Fitting an antibody to a LuxR-type helix-turn-helix domain

A helical surface that mixes charges, amides and small hydrophobic patches poses a chemical problem: a binder must cover the greasy spots while giving any buried polar group a substitute for water. The target here, from a bacterial HTH LuxR-type domain-containing protein, presented such a surface to an antibody Fv. All structures and binding outcomes below were predicted by computer, and none was measured.

Target sequence: MNSETTKPTQPSPLTRQEHNLLVQLAEGSTRTQVAKAWDISVSRVNLLMREVEKKLGARTTEHAVAIAIRSGWH

Starting antibody: VH: EVQLVESGGSVVQPGRALRLSCAASGITFSDYQMYWVRQAPGKGLEWLGVISRDGSDAYYADSVKGRFTISRDNSKNTLYLQMNSLRIEDTAVYYCAKNAGSPDEPSFGMDVWGQGTTVTVSS VL: QSVLTQPRSVSGSPGQSVTISCTGTSSDVGLLLFVSWYQQHPGKAPKFMIYDDDERPSGVPDRFSGSKSGNTASLIISGLQAEDEADYYCSSLTGKPTIVFGGGTQLTVL

Structure prediction before any mutation:
């Protein structure tokens, strides 16, 4: 039946917005740069990232990025 | 019913300045980031820059940084592009476009475009 | 050269499917972010077709779909129709953070 072999190892717990936030930070943007690009407050970026860290069990952005890479969420 | 209408395009000589306007209707204009995009004859789309909702910040493509300035007047529902030191390669159709996102759901899509205004830089 | 690479042209027959690729090719745009796709018919303004990698705006037929994996995004058009003949552009947010367009792909429906 399923000839699809391109699916990720596990489904991501992140929303699309959370995923894009994490990828933009992993590509080297600072939280301030994200806030400016998204035209939202830095406080809002911090809240979003706190939710990402909670969902992934990460303590830092770098830890969250490492978890996402190991899980194939890109 | 969201509409964007560009104006101010004309034929000008190299080195001159020109100001384009983009009038918005059918939206609460101040809720949206706005973009300028151009397209040279027979070429692809080139993103020029973006301005924040309140007009306090703008970001530009390297090709126009220092020569072009984006501004907005939210009381007049109008976006502007000030183009200085115009060059022959600035010849293009200039579009304004509306950001598709909101503060609660950011996006970088350009969901509504104007029909464009033509700038020709020719000696 | 565009920092987002698209094929110059693609073609397909009515009823078939085509895929248009969009690939980040520089250090400024390796992984794609917030990919959008635009359709442009000659003499017309671009039309918003896909945003946020794979979301379809209201009014865009479901035969248009998007996907993204790492440095590559795809626009998939199934059930090709004559009116799909147009130029297609991808866009991505960069790390600067600016937006860049791909060079465009001319789709011909044979």
């Amino acid at each position: 039946m399923n000839s699809e072999t391109t699916k990720p190892t596990q489904p991501s717990p992140l929303t699309r917005q959370e995923h894009n936030l994490l990828v933009q930070l992993a590509e080297g943007s600072t939280r301030t740069q994200v806030a400016k690009a998204w035209d939202i407050s830095v406080s809002r970026v911090n809240l979003l990232m706190r939710e990402v860290e909670k969902k992934l069990g990460a303590r830092t952005t770098e830890h969250a990025v490492a978890i996402a890479i190991r899980s194939g969420w890109h | 019913e969201v509409q964007l209408v560009e104006s101010g395009g004309s034929v000008v000589q190299p080195g001159r300045a020109l100001r384009l306007s983009c009038a918005a209707s059918g939206i609460t204009f101040s809720d949206y980031q706005m973009y300028w995009v151009r397209q040279a004859p027979g070429k692809g789309l080139e993103w020029l820059g973006v301005i924040s909702r309140d007009g306090s910040d703008a970001y530009y493509a390297d090709s126009v940084k220092g020569r072009f300035t984006i501004s907005r007047d939210n009381s007049k529902n109008t976006l502007y592009l000030q183009m200085n030191s115009l060059r022959i390669e600035d010849t293009a159709v200039y579009y304004c476009a509306k950001n598709a996102g909101s503060p609660d759901e950011p996006s970088f899509g350009m969901d509504v475009w104007g029909q464009g205004t033509t700038v020709t830089v020719s000696s | 050269q565009s920092v987002l690479t698209q094929p110059r042209s693609v073609s397909g027959s009515p009823g078939q499917s085509v895929t248009i690729s969009c690939t980040g090719t520089s250090s400024d745009v390796g992984l794609l972010l917030f990919v959008s796709w635009y359709q442009q018919h000659p003499g017309k303004a671009p039309k918003f077709m896909i945003y946020d990698d794979d979301e379809r705006p209201s009014g865009v037929p479901d035969r248009f779909s998007g996907s993204k994996s790492g440095n590559t995004a795809s626009l998939i058009i199934s059930g090709l129709q004559a009116e799909d003949e147009a130029d297609y552009y991808c866009s991505s947010l960069t790390g600067k953070p600016t937006i860049v367009f791909g060079g465009g792909t001319q789709l011909t429906v044979l």

Numbering is sequential along each chain, and antibody residues are marked heavy or light. In the starting model, heavy Arg53 formed a salt bridge and hydrogen bonds with target Asp39. Heavy Pro106, heavy Phe108 and light Phe34 gathered around target Trp38, while light Asp54 and Glu55 paired with target Arg16. This design was the first running best, and each mutant was made from and compared with the running best of its time.

When heavy Gln33Arg and heavy Glu105Ser were introduced, predicted binding was impaired. The glutamine had rested against target Asp39, while the glutamate had no consistent partner. Arginine might seem a natural match for aspartate, but the mutant could not be placed reliably, leaving the cause open.

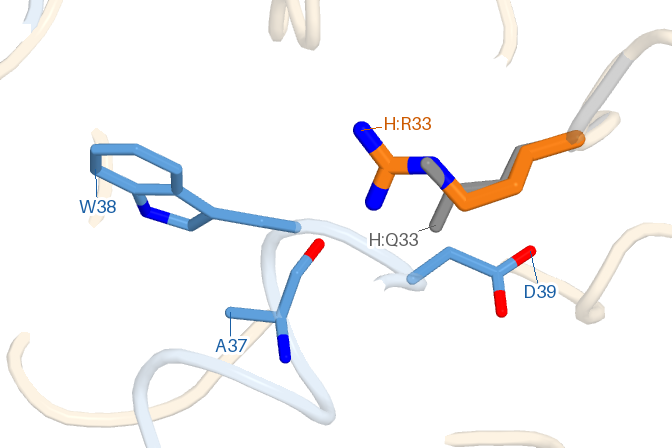
Heavy Gln33Arg is overlaid on the earlier pose near target Ala37, Trp38 and Asp39, with the old side chain gray, the new one orange and the target blue. Dashes in these pictures mark polar contacts in a single prediction; the discussion ignores those that don't recur across predictions.

With heavy Gln33His and light Gly95His, modelled binding suffered greatly. The glutamine had contacted target Asp39, and the glycine had grazed target Ser29 and Gln33. Either ring might have crowded the interface, but there was no trustworthy pose to confirm it.

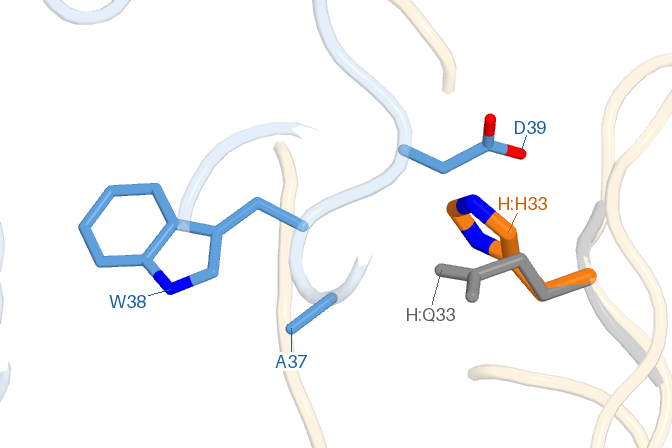
Heavy Gln33His is overlaid on the earlier pose beside target Ala37, Trp38 and Asp39.

For heavy Ser52Asp and light Pro97Tyr, the computed verdict was unfavorable. The serine had lain at the edge of target Asp39, and the proline against target Ala37. Repulsion between aspartates and the bulk of tyrosine were both plausible causes, though the mutant's placement was uncertain.

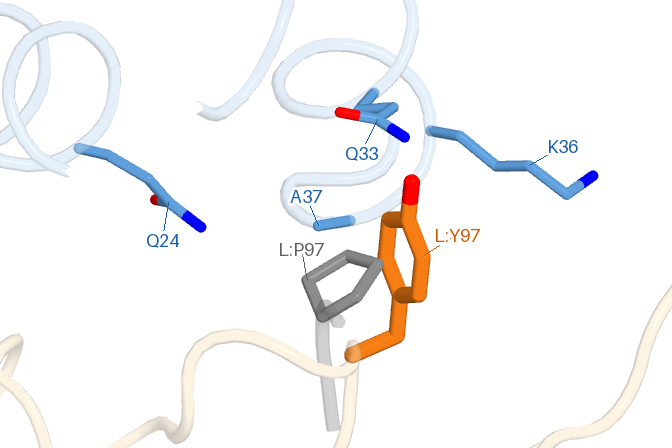
Light Pro97Tyr is shown with target Gln24, Gln33, Lys36 and Ala37.

Introducing heavy Asn99Asp and light Leu31Val left predicted binding about the same. Heavy position 99 had no lasting contact in either form, and valine preserved leucine's packing on target Val23 and Glu27. A salt bridge appeared between heavy Asp57 and target Lys36, while that between light Glu55 and target Arg16 disappeared. Neither replacement was kept.

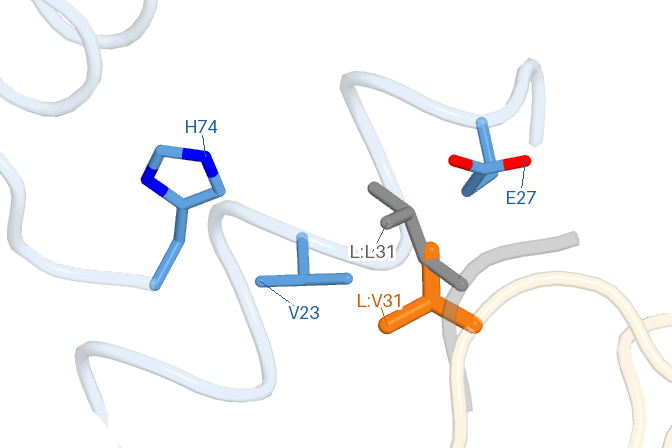
Light Leu31Val is shown with target Val23, Glu27 and His74.

In the case of heavy Gln33Arg with light Leu31Val, expected binding suffered. The original residues had touched target Asp39 and the Val23 and Glu27 patch, respectively. No dependable pose emerged to show what became of those contacts.

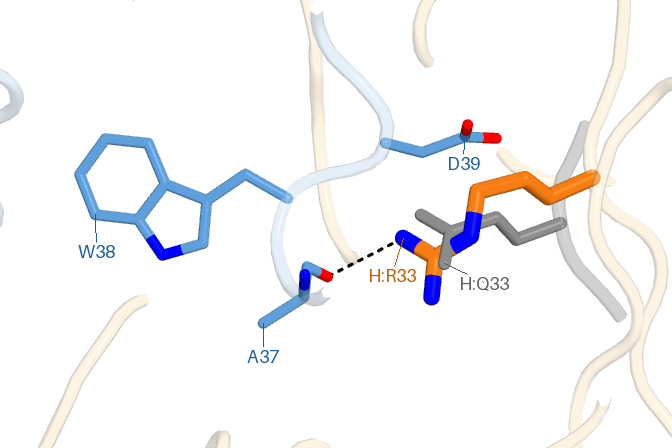
Heavy Gln33Arg appears beside target Ala37, Trp38 and Asp39.

For heavy Gln33Arg with light Leu32Ile, the predicted verdict was neutral. The arginine retained packing on target Asp39 and hydrogen-bonded to the backbone of target Trp38, while light position 32 remained without a steady partner. Heavy Asp104 gained hydrogen bonds to target Ser41 and Arg44, but contacts with target Ala37, Glu27 and Arg16 were lost. Arginine could therefore fit, though without net benefit in this pairing, and the starting design remained the running best.

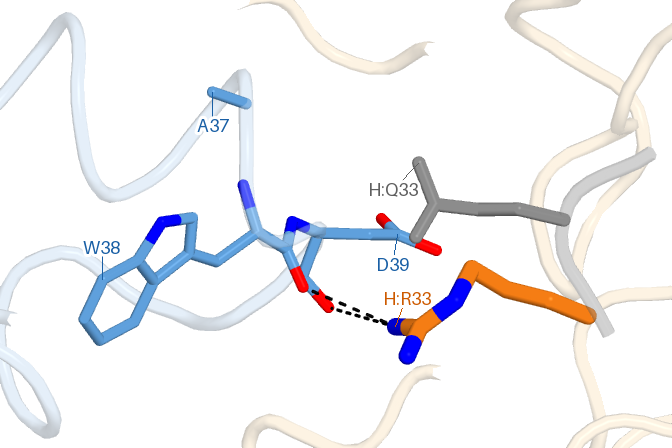
Target Ala37, Trp38 and Asp39 are drawn with heavy Gln33Arg.

When heavy Asp57Ser and light Gly30Ser were introduced, predicted binding improved greatly. Glycine had only brushed target Glu27, whereas light Ser30 hydrogen-bonded to it, a short hydroxyl being a good donor for a carboxylate. The backbone of light Leu31 also bonded to that glutamate, heavy Gln33 bonded to the backbone of target Ala37, and light Leu93 met target Gln24. Heavy position 57 had no stable contact before or after. The contacts thus pointed toward the light serine, although the pair was never separated. Both replacements entered the running best.

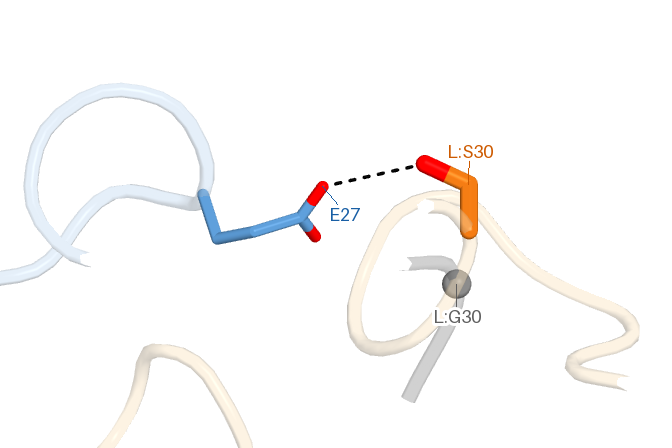
Light Gly30Ser is shown with target Glu27.

With heavy Arg53Lys and light Ser30Asn, computed binding suffered badly. Lysine kept the hydrogen bonds and packing at target Asp39 but lost the salt bridge, perhaps lacking the reach of arginine's broad guanidinium group. Asparagine failed to hold target Glu27, and light Leu31 also let go of it in a shifted pose. Both replacements looked conservative, yet each position lost a specific polar interaction.

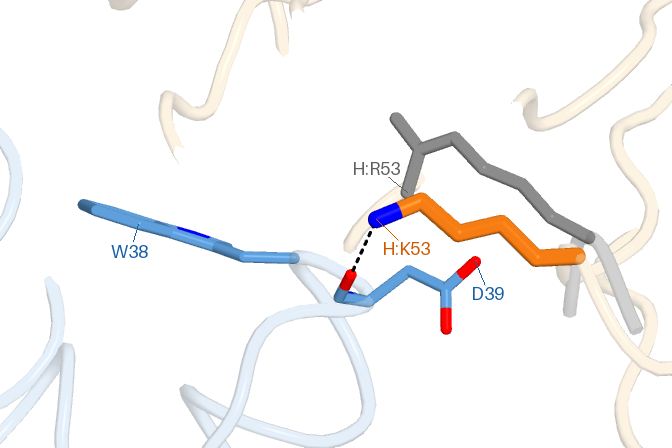
Heavy Arg53Lys is shown with target Trp38 and Asp39.

For heavy Phe108Lys and light Leu93Ile, the modelled verdict was strongly unfavorable. Phenylalanine had covered target Ala37 and Trp38; lysine still lay against the tryptophan but now bonded to the alanine's backbone. Isoleucine only skimmed target Gln24, where leucine had packed. The pose moved, and heavy Arg53 lost hydrogen bonds to target Asp39. A charge probably suited this hydrophobic patch poorly, though the altered branching in the light chain may also have mattered.

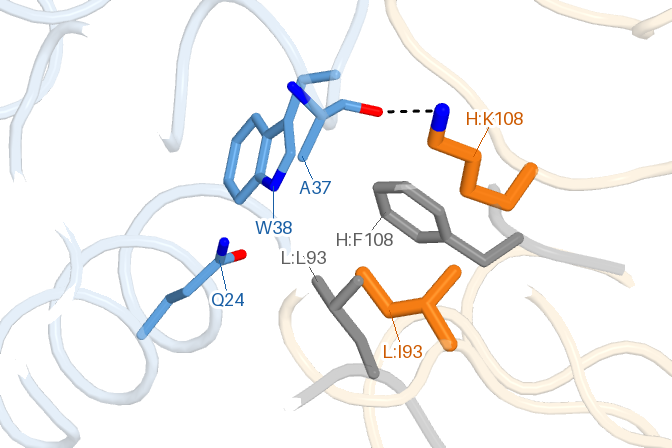
Heavy Phe108Lys and light Leu93Ile appear with target Gln24, Ala37 and Trp38.

Introducing light Leu31Gly and light Glu55Asp severely impaired predicted binding. Glycine gave up leucine's packing on target Val23 and Glu27, along with the backbone hydrogen bond to the latter. The shorter aspartate kept the salt bridge to target Arg16. Removal of the leucine was the likelier cause, since glycine both leaves a gap and makes a loop more flexible.

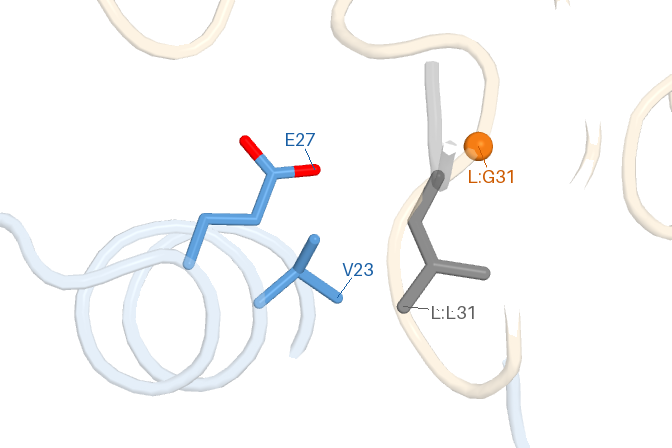
Light Leu31Gly is shown with target Val23 and Glu27.

In the case of heavy Tyr59Trp with light Thr94Ser, expected binding suffered. Tryptophan lay against target Lys36 and Ala37 as tyrosine had, and serine lost threonine's faint contact with target Ser29. Light Asp53 took over from light Glu55 in pairing with target Arg16, light Leu31 lost its hydrogen bond to target Glu27, and light Leu93 left target Gln24. The cost may thus have been indirect.

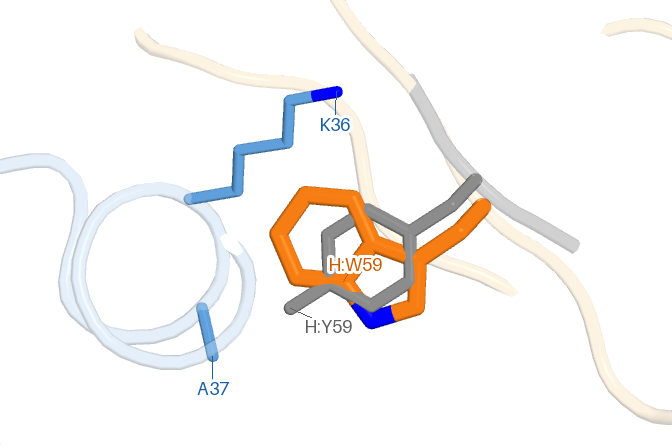
Heavy Tyr59Trp is shown with target Lys36 and Ala37.

For light Phe34Gln alone, the computed verdict was unfavorable. The ring had spanned target Asn20 and Trp38, but glutamine reached only the asparagine. Light Leu31 also lost packing on target Val23 and its hydrogen bond to target Glu27. A flexible amide was apparently a poor substitute for an aromatic surface beside the tryptophan.

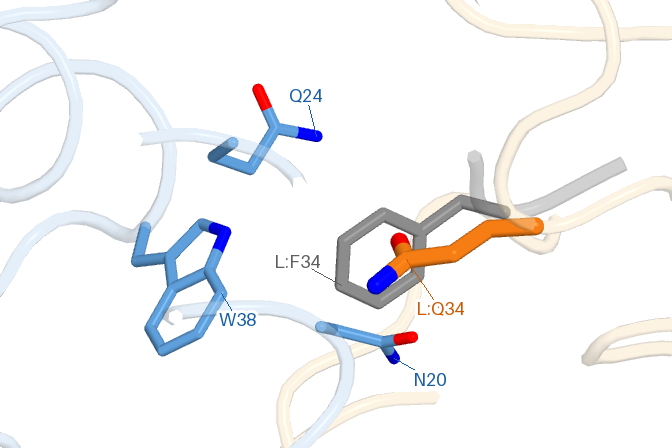
Light Phe34Gln appears with target Asn20, Gln24 and Trp38.

When heavy Tyr59Leu was introduced, predicted binding improved. Leucine rested on target Lys36 and Ala37 just as tyrosine had, so the contacts alone did not explain the gain. A smaller aliphatic side chain may have fitted more easily against the lysine's carbon stem and the alanine's methyl group. This mutant became the running best.

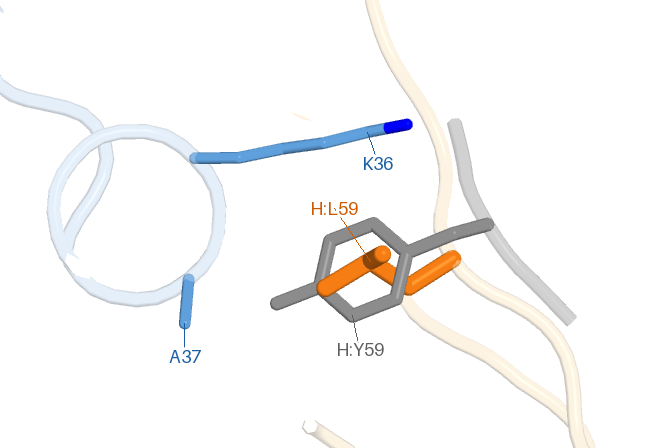
Heavy Tyr59Leu is shown with target Lys36 and Ala37.

With light Gly95Ile and light Pro97Ala, modelled binding suffered greatly. In the running best, the glycine's backbone hydrogen-bonded to both the backbone and side chain of target Ser29, and the proline lay against target Gln33 and Ala37. Isoleucine lost the bond between backbones, and alanine no longer reached the glutamine. Heavy Ala58 also lost its bond to target Lys36. The loop's fit may have depended on glycine's freedom, proline's rigidity or both.

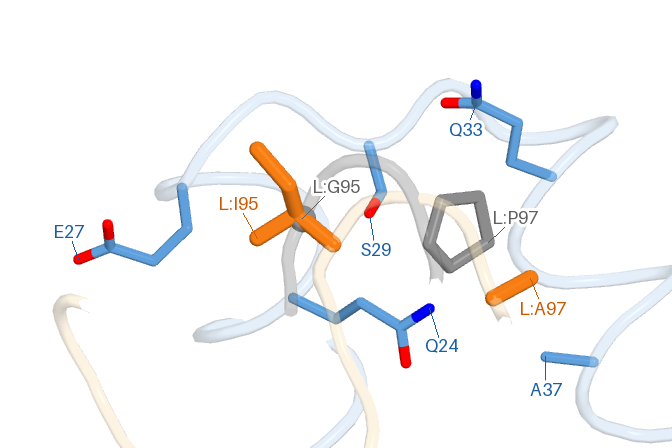
Light Gly95Ile and Pro97Ala appear with target Gln24, Glu27, Ser29, Gln33 and Ala37.

For light Gly95Gln and light Pro97Tyr, the predicted verdict was strongly unfavorable. Glutamine traded the backbone bonds to target Ser29 for packing on target Glu27. Tyrosine kept proline's partners, added target Gln24 and hydrogen-bonded to target Ser29. However, the antibody shifted, and heavy Leu59 lost its hold on target Lys36 and Ala37. New local contacts seemingly came at the expense of the overall fit.

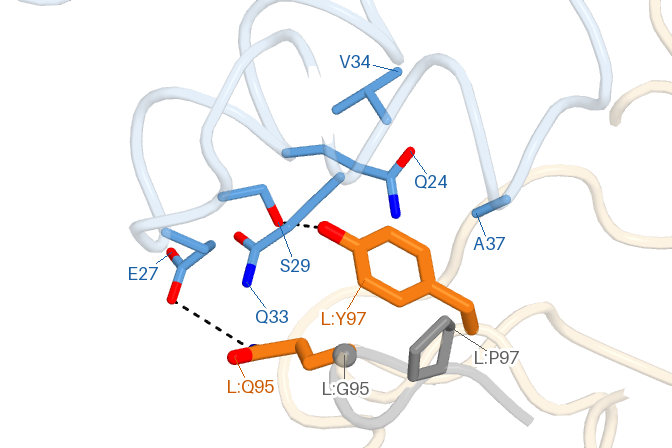
Light Gly95Gln and Pro97Tyr are shown near target Gln24, Glu27, Ser29, Gln33 and Ala37, with the old binder overlaid on the new pose.

Introducing heavy Asp104Tyr and light Leu33Val impaired expected binding. The aspartate had formed a salt bridge with target Arg44, whereas the uncharged tyrosine merely grazed target Gln17. Valine kept leucine's contacts with target Asn20 and Val23 but fell short of target Gln24. Either loss could have contributed.

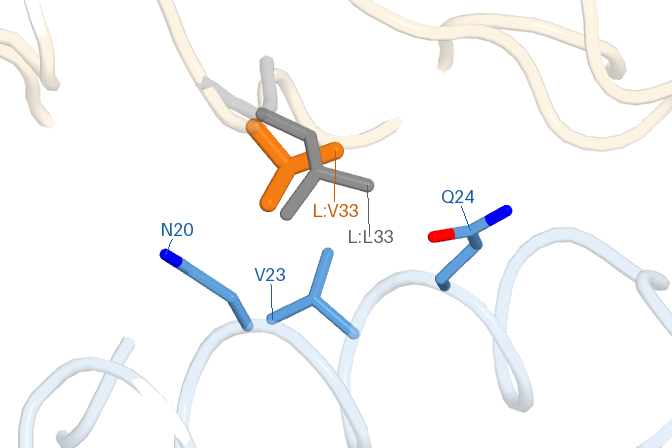
Light Leu33Val is shown with target Asn20, Val23 and Gln24.

The overall best design carried heavy Asp57Ser, heavy Tyr59Leu and light Gly30Ser. It was predicted to bind far better than the starting antibody, with a confidently modelled interface.

Final antibody: VH: EVQLVESGGSVVQPGRALRLSCAASGITFSDYQMYWVRQAPGKGLEWLGVISRDGSSALYADSVKGRFTISRDNSKNTLYLQMNSLRIEDTAVYYCAKNAGSPDEPSFGMDVWGQGTTVTVSS VL: QSVLTQPRSVSGSPGQSVTISCTGTSSDVSLLLFVSWYQQHPGKAPKFMIYDDDERPSGVPDRFSGSKSGNTASLIISGLQAEDEADYYCSSLTGKPTIVFGGGTQLTVL

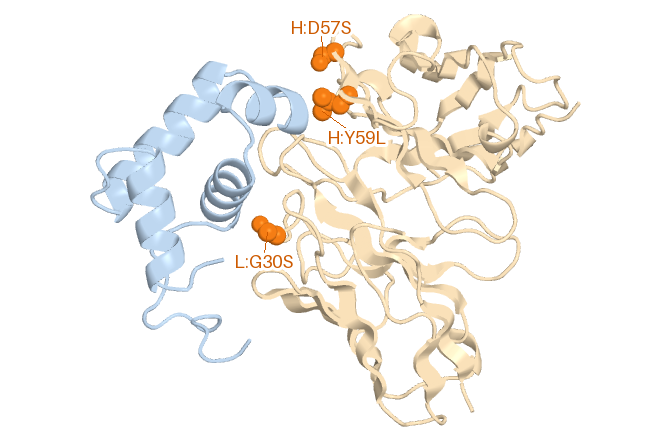
The final complex is shown with the target pale blue, the antibody pale orange and the side chains that differ from the start as orange spheres.

The predictions favored closely matched partners for this target's charges: light Ser30 and the backbone of light Leu31 at target Glu27, heavy Arg53 at target Asp39, and acidic residues at light 54 and heavy 104 facing target Arg16 and Arg44. For packing, they favored phenylalanines at light 34 and heavy 108 beside target Trp38, leucines at light 31, 33 and 93 over target Val23 and Gln24, and leucine rather than a large aromatic at heavy 59. Light Gly95 and Pro97 suited the close approach to target Ser29, Gln33 and Ala37.

The models argued against enlarging that glycine and proline, placing polar side chains at the two phenylalanine positions, stripping away the light Leu31 side chain, or assuming that a similar residue would preserve a polar bond. No mutant that replaced heavy Gln33 came out ahead. Because most replacements came in pairs, these preferences were clearest at light 34 and heavy 59, where single replacements isolated the effect.